Biochemist: How does a binder cover a site where greasy side chains lie among charged groups and exposed backbone, all of which need partners once water is pushed away? Our target is the LOB domain of Arabidopsis thaliana LOB domain-containing protein 39, and the binder is a helical miniprotein of 76 residues.

Target: MSCNGCRVLRKGCSETCILRPCLQWIESAESQGHATVFVAKFFGRAGLMSFISSVPELQRPALFQSLLFEACGRTVNPVNGAVGMLWTRNWHVCQAAVETVLRGGTL

Starting binder: SWERAMFPYLAILIQLAKPYLRRYARRRAAGELEGEDAEDDARMARFLLSLLRTVRRFAGRSDSPDFQMLLRIANQ

Backbone model:
Amino acid sequence: MSCNGCRVLRKGCSETCILRPCLQWIESAESQGHATVFVAKFFGRAGLMSFISSVPELQRPALFQSLLFEACGRTVNPVNGAVGMLWTRNWHVCQAAVETVLRGGTL
Amino acid sequence: SWERAMFPYLAILIQLAKPYLRRYARRRAAGELEGEDAEDDARMARFLLSLLRTVRRFAGRSDSPDFQMLLRIANQ
């Protein structure tokens, strides 16, 4: 059965799917799809998959989460991203952006 | 604090960015990047370079142990 990430990207999915483990921390199937679409649009689909596949399997979920946080951070703070928001103590803005993406909203 | 919760995620991304960038540079030099996939790879590479530059800019101006850790990872 195709994972929710592969479904929204309209790509083939198998037992060796690299996206499925990356999405397990997201409880909702819809939110898994929303996160996948957002991150893939932000970084480019092929670049995203190339990066995730290049790291050890155990690090892939954390890498995906980090990319989601940074994609959201760069969307709301294009100049300095998540690092800038940490520097200015505006962490709540990045968290709110992530929650909006998971709901299927727009930033 | 929520600030502290975000540092491990940034550290992971920074730690993994450099091997990706080295591989990207090697593939580009070898002429192994073509088509739409090459444009996506270039987009990711540009993002990661910008991330490292931003970390060095801000972390280099901070006495915070968390930011100094990010700087150490970025400079490895």
């Amino acid at each position: 059965m195709s994972c929710n990430g592969c479904r929204v990207l309209r790509k083939g999915c198998s037992e060796t799917c690299i996206l499925r483990p990356c999405l397990q921390w997201i409880e909702s199937a819809e939110s898994q799809g929303h996160a996948t679409v957002f991150v893939a649009k932000f970084f480019g689909r092929a670049g995203l998959m190339s990066f995730i596949s290049s790291v050890p399997e155990l690090q892939r979920p954390a890498l995906f989460q980090s990319l989601l946080f940074e994609a959201c951070g760069r969307t709301v703070n294009p100049v300095n991203g998540a690092v800038g928001m940490l520097w200015t103590r505006n962490w709540h803005v990045c968290q709110a952006a992530v929650e909006t993406v998971l709901r299927g909203g727009t930033l | 604090s929520w600030e502290r919760a975000m540092f491990p995620y940034l550290a992971i991304l920074i730690q993994l960015a450099k091997p990706y960038l080295r591989r990207y540079a090697r593939r580009r030099a070898a002429g192994e990047l073509e088509g739409e996939d090459a444009e996506d790879d270039a987009r990711m590479a540009r993002f990661l370079l910008s991330l490292l530059r931003t970390v060095r800019r801000f972390a280099g101006r901070s006495d915070s142990p968390d930011f100094q850790m990010l700087l150490r990872i970025a400079n490895q």

Structural biologist: It has to match shape and polarity together. The structures here are modelled, and every effect on binding is predicted from them rather than measured.

Biochemist: Each mutant is compared with the working design, the best so far, beginning with that sequence. What do W2K and L51E do?

Structural biologist: They are expected to make little difference. In helix 1, K2 largely gives up the tryptophan's contacts with target W91 and Q95. In helix 2, E51 forms a salt bridge with target R74 but also approaches the negative E70, so attraction and repulsion may cancel.

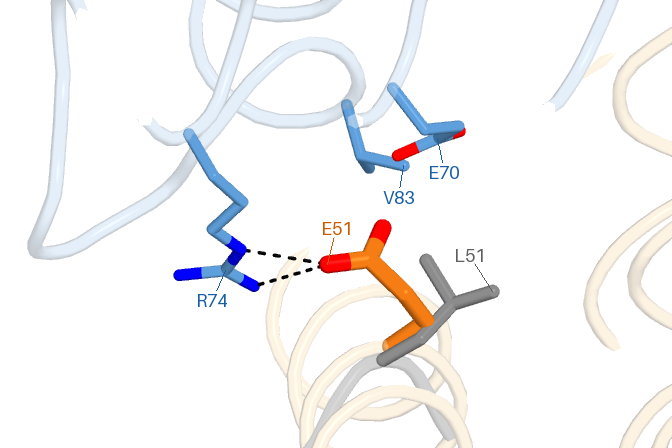
L51E beside target E70, R74 and V83, with the old side chain gray, the new one orange and target residues blue. In every panel, a dashed line is a polar contact in that particular model; the text goes by what most predictions agree on, which may be fewer bonds.

Biochemist: What about E3Q with M6I?

Structural biologist: That pair is expected to hurt. Neutral Q3 loses the salt bridge to target R89 and contact with L86, while branched I6 trades target C94 for F69. The lost charge pair is a plausible cause, though the edits aren't separated.

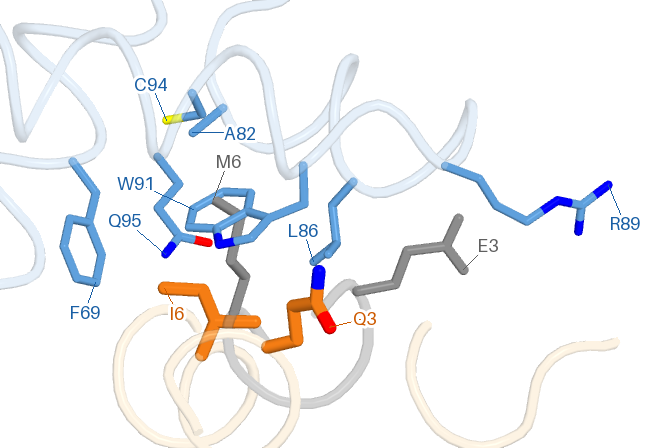
M6I and E3Q near target F69, L86, R89 and W91.

Biochemist: And Y9L with R61I?

Structural biologist: Predicted binding stays about level. L9 loses the tyrosine's hydrogen bonds to target Q65 and S66, resting against A62 and Q65 instead. I61 settles against target W87, which may compensate.

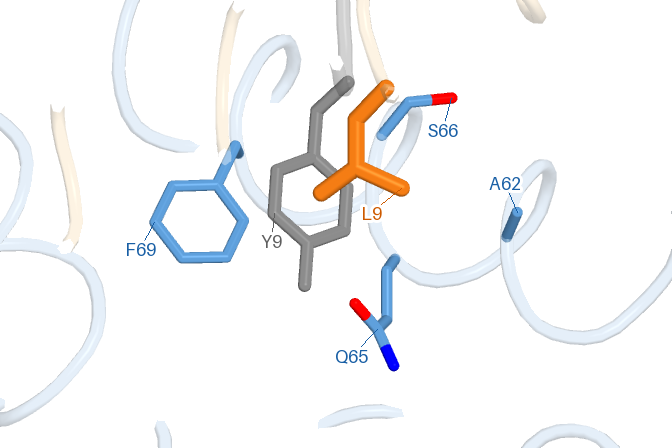
Y9L with target A62, Q65, S66 and F69.

Biochemist: How do D41H and S50D fare in helix 2?

Structural biologist: They should neither help nor hurt. H41 leans on target A46, which the aspartate only grazes. Binder position 50 exchanges a hydrogen bond to target R74 for a salt bridge, whose benefit may be spent on stripping water from the new charge.

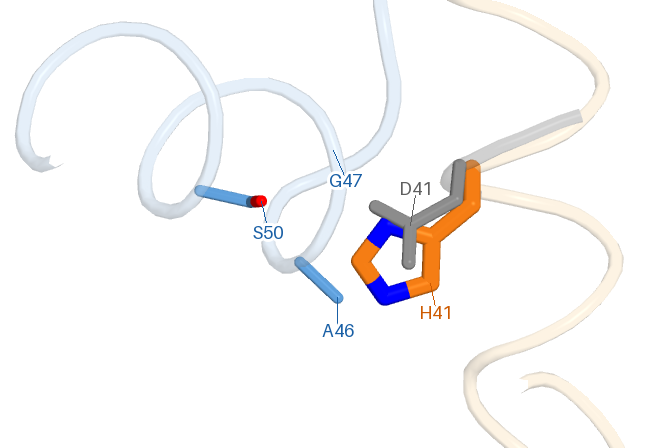
D41H facing target A46, G47 and S50.

Biochemist: Suppose we combine Y9K and A38E.

Structural biologist: No real change is expected. K9 keeps contact with target Q65 and a backbone hydrogen bond with S66, but loses F69. Binder position 38 has no lasting target contact in either form.

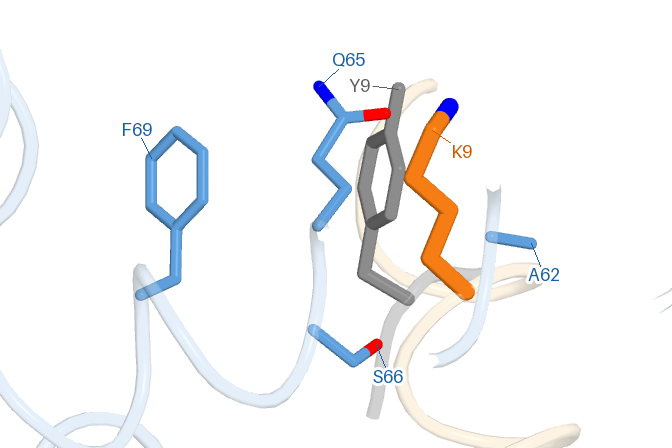
Y9K alongside target Q65, S66 and F69.

Biochemist: What happens with D41F and F58L?

Structural biologist: This mutant is expected to help slightly, and becomes the working design. F41 lies across target A46, G47 and S50, small residues that probably leave room for a flat ring. L58 retains the contacts with target N80, V83 and W87 and adds a backbone hydrogen bond with W87. Either edit could supply the gain.

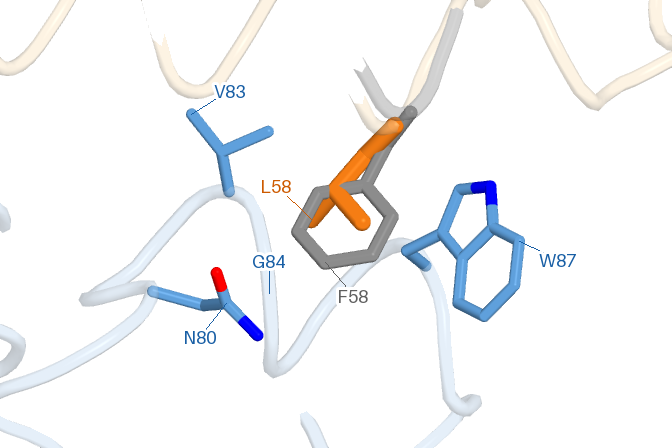
F58L among target N80, V83, G84 and W87.

Biochemist: Back in helix 1, what of L16A and Y20W?

Structural biologist: Together they are expected to help, and both are carried forward. A16 lets go of target V55 and L63 but still meets F51. W20 also keeps F51, and adds packing and a hydrogen bond with target S50. Shrinking one residue may accommodate a larger ring a helical turn away.

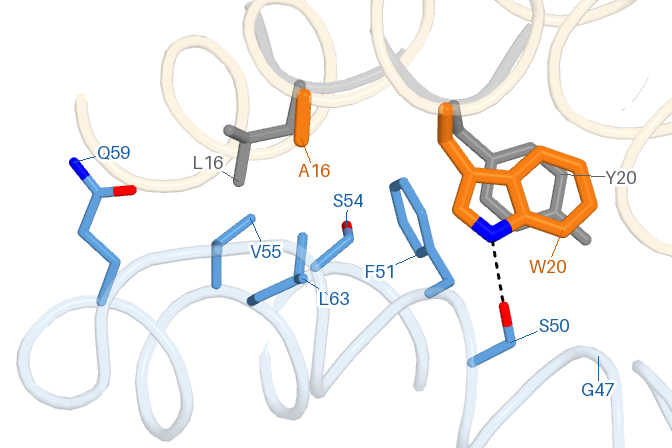
Y20W and L16A around target S50, F51, V55 and L63.

Biochemist: Then what does the reversal W20Y do, paired with W2M?

Structural biologist: The prediction hardly moves. Y20 loses the hydrogen bond but still covers target S50 and F51, while M2 leaves target W91 and only brushes Q95. That cautions against crediting the previous gain to the W20 hydrogen bond alone.

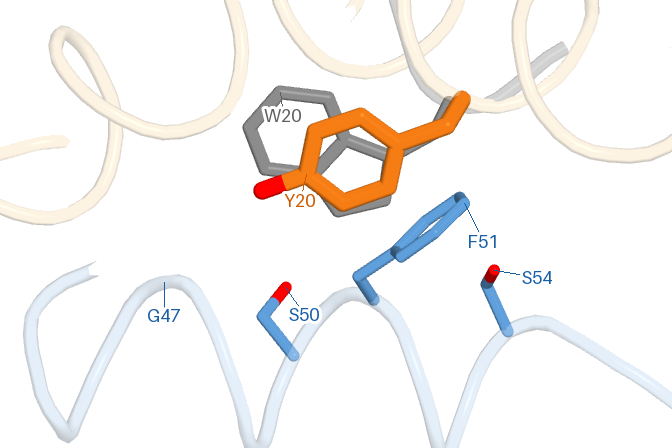
W20Y next to target G47, S50, F51 and S54.

Biochemist: How about L10Y and L51N?

Structural biologist: They are expected to be roughly neutral. Where L10 meets target V83, Y10 reaches S66, E70, L86 and W91. Both new residues hydrogen-bond to target E70, but those bonds may merely replace ones made with water.

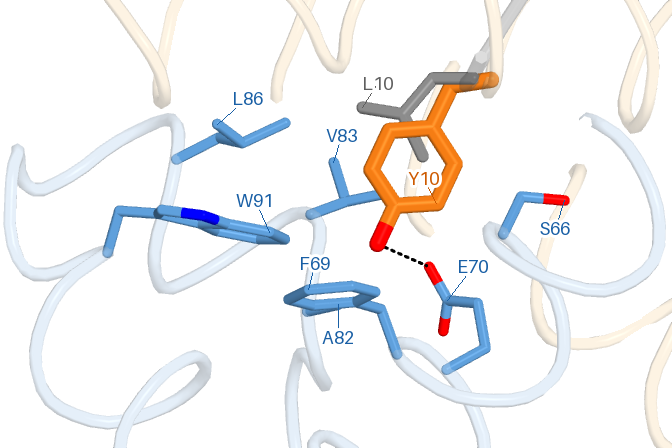
L10Y amid target E70, V83, L86 and W91.

Biochemist: And M6I together with Y9M?

Structural biologist: Expect about the same binding. I6 trades target F69 for L86, while M9 picks up F69 and loses the backbone hydrogen bond with S66. Since M6I is tolerated here, E3Q looks the likelier cause of the earlier setback, although the background differs.

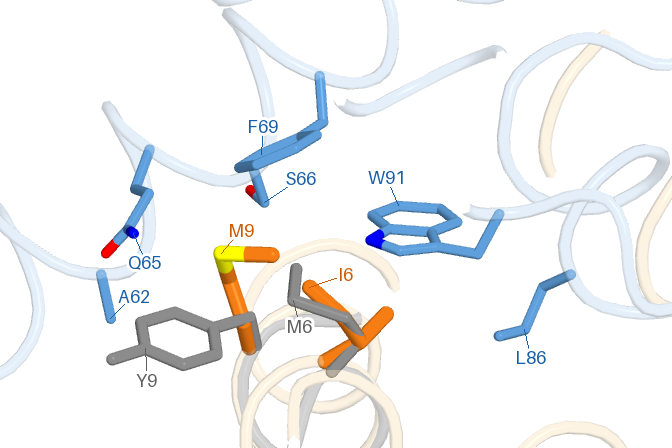
Y9M and M6I with target Q65, F69, L86 and W91.

Biochemist: What if L10Y comes with I12L?

Structural biologist: Again, no clear effect is predicted. Y10 hydrogen-bonds to target E70 and the backbone of V83, and L12 extends from target L63 to Q59 and A62. Binder T54 loses V83, however, so the interface may be rearranging without improving.

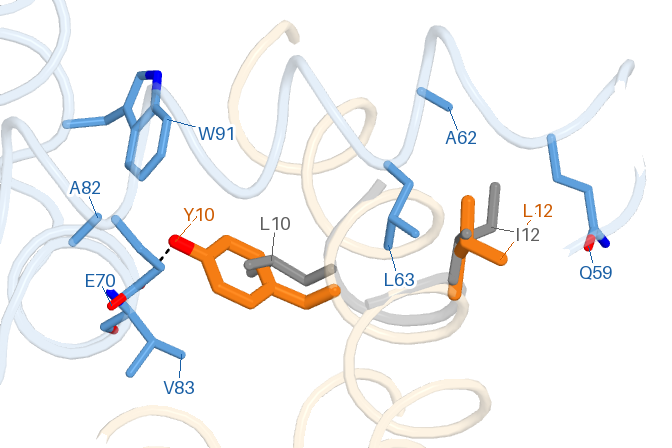
L10Y and I12L near target Q59, L63, E70 and V83.

Biochemist: Where do M6W and Y9Q leave us?

Structural biologist: About level with the working design. The large W6 ring adds target Q65, S66 and L86 to the methionine's F69 and W91. Q9 hydrogen-bonds to Q65, but binder positions 9 and 58 lose their backbone hydrogen bonds with the target, perhaps offsetting the wider coverage.

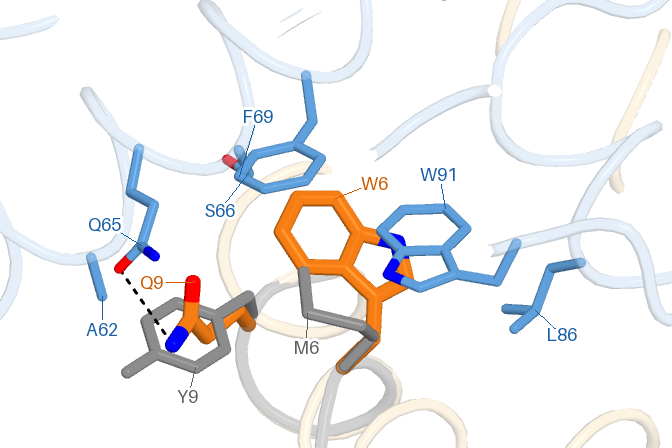
M6W and Y9Q beside target Q65, S66, F69 and W91.

Biochemist: What is the outlook for W2H and I12Y?

Structural biologist: Neither gain nor loss is expected. H2 gives up target W91 and hydrogen-bonds to Q95, while Y12 shifts from target L63 to Q59 and A62. Both seem to exchange a nonpolar partner for comparable alternatives.

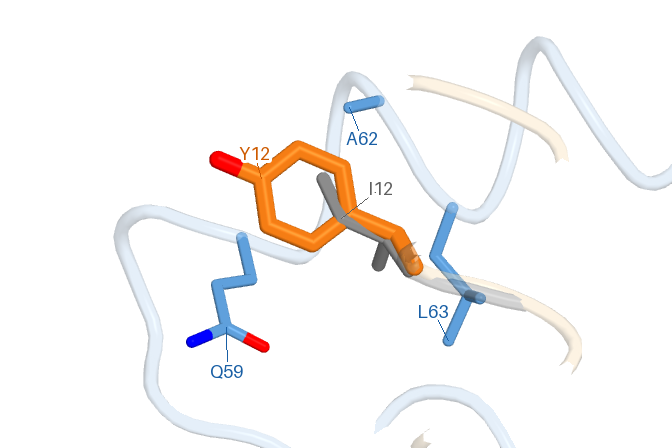
I12Y by target Q59, A62 and L63.

Biochemist: And for E3M with F41L?

Structural biologist: Modelled binding is essentially unchanged. M3 loses target R89 and scarcely reaches L86, and L41 only skims the patch that phenylalanine covers. Binder Y9 regains its hydrogen bond to target Q65, which may compensate, but neither E3 nor F41 appears indispensable.

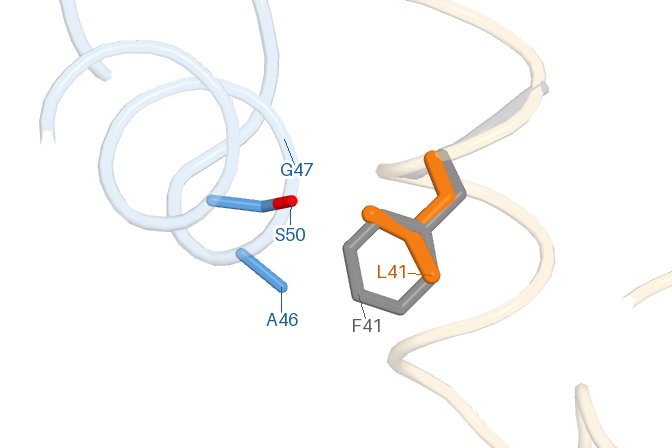
F41L opposite target A46, G47 and S50.

Biochemist: What comes of M44F and F67I?

Structural biologist: The expected effect is negligible. F44 keeps target F43, G47 and F51 and adds L67. In helix 3, the smaller I67 holds target W87 but loses L86, so hydrophobic contact gained in one place may be surrendered in another.

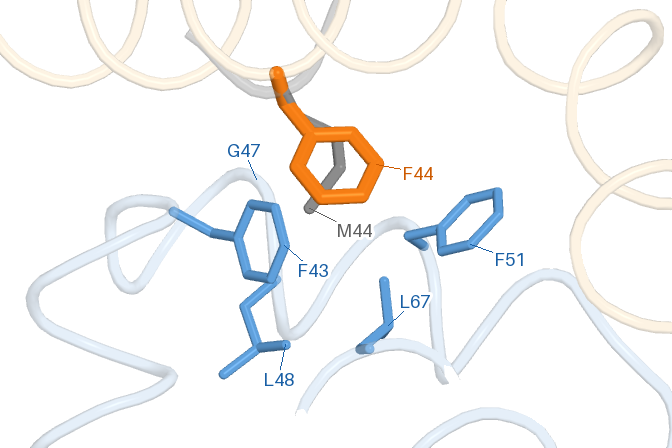
M44F among target F43, G47, F51 and L67.

Biochemist: How do D40T and F47I compare?

Structural biologist: They come out about even. T40 loses the aspartate's hydrogen bonds to the backbone of target R45 and A46. I47 keeps target F43 and gains F42, but leaves L67, E70 and R74. Binder E3 regains its salt bridge with R89, yet the contacts don't fully explain this tolerance.

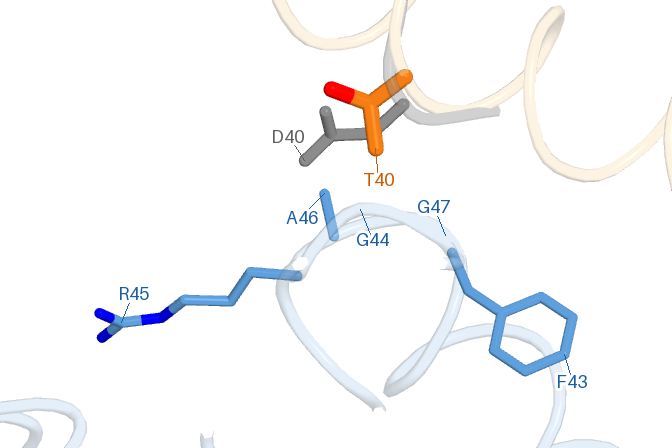
D40T near target G44, R45 and A46.

Biochemist: What about L13I and M44I?

Structural biologist: These are expected to hurt. I13 keeps target F51, L63 and S66 and adds L67 and E70, while I44 has the methionine's partners. However, binder F47 loses target L67 and R74, and W20 loses its packing against target S50. Isoleucine branches close to the backbone, which may fit these helical positions poorly and disturb their neighbors.

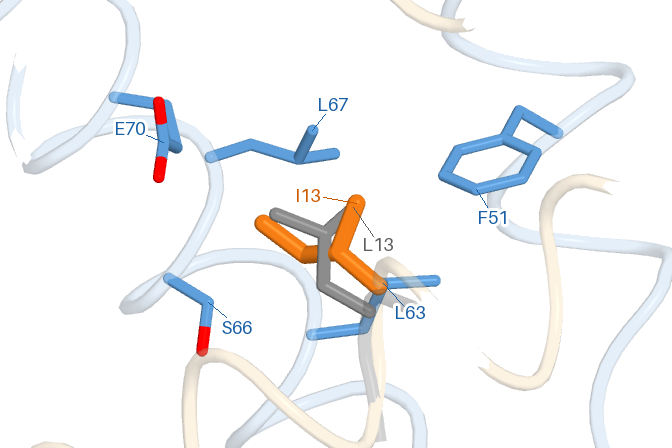
L13I with target F51, L63, L67 and E70.

Biochemist: And Y9T with L58I?

Structural biologist: Little change is predicted. Short T9 touches target A62 and S66 but no longer Q65, and I58 retains target N80, V83 and W87. Both lose their backbone hydrogen bonds with the target, suggesting those aren't decisive.

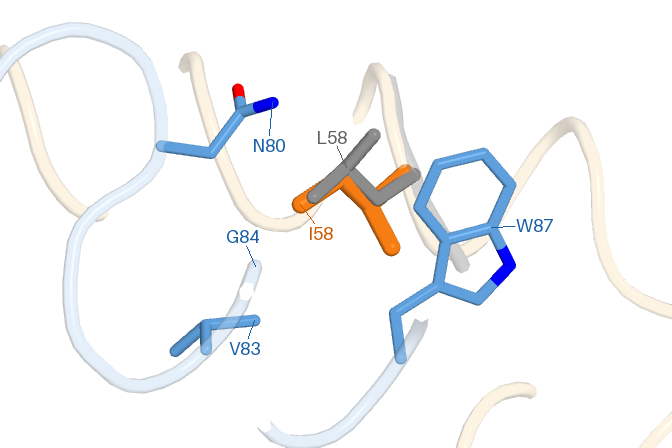
L58I beside target N80, V83 and W87.

Biochemist: What do W2A and Y9K give?

Structural biologist: They are expected to help, and both enter the working design. A2 all but leaves target W91 and Q95. K9 keeps target A62 and Q65 but loses the backbone hydrogen bond with S66. Elsewhere, binder M6, I12 and M44 gain target S66, Q59 and L48, respectively. Removing bulky rings may let the helices settle, but the contacts don't establish that, and Y9K with A38E shows no gain on the starting design.

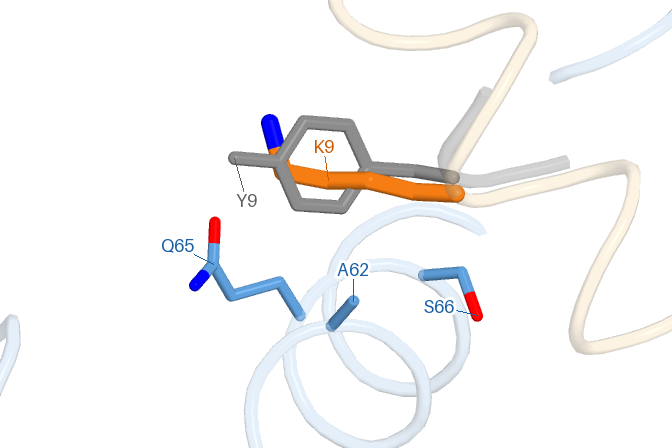
Y9K facing target A62, Q65 and S66.

Biochemist: Which design ranks highest overall?

Structural biologist: That one, carrying W2A, Y9K, L16A, Y20W, D41F and F58L. It is predicted to bind far better than the start, and its interface is modelled with confidence.

Final binder: SAERAMFPKLAILIQAAKPWLRRYARRRAAGELEGEDAEDFARMARFLLSLLRTVRRLAGRSDSPDFQMLLRIANQ

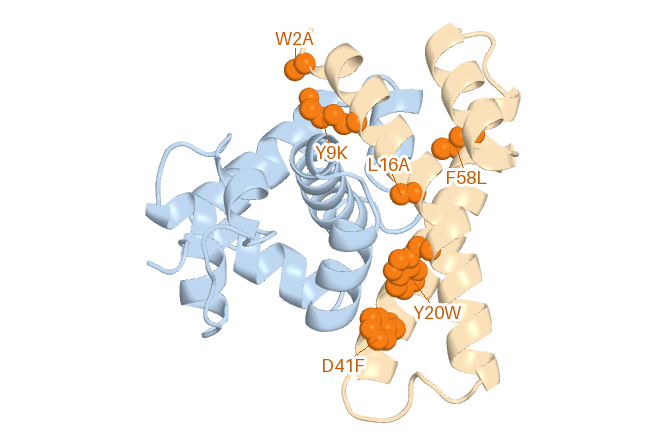
The final complex, with the target pale blue, the binder pale orange and side chains that differ from the start as orange spheres.

Biochemist: So what does this target want from a binder?

Structural biologist: The predictions favor a nonpolar center, with binder L13, A16, W20, M44 and L48 around target F51, and binder F47 against target F43 and L67. They favor a small residue at 16 paired with an aromatic at 20 and, slightly, phenylalanine at 41 paired with leucine at 58. Binder F7, L10, L58 and F67 cover another hydrophobic patch at target V83, L86 and W87.

Polar partners complete the modelled interface: binder E3 pairs with target R89, binder S50 and R57 hydrogen-bond to target R74 and N80, and binder D40 and R43 engage the target's backbone, though several of these tolerate replacement. Positions 2 and 9 need no large rings, and alanine with lysine is favored there. The combinations to avoid are L13I with M44I and E3Q with M6I, and extra hydrogen bonds to target E70 bring no predicted advantage in the mutants that make them.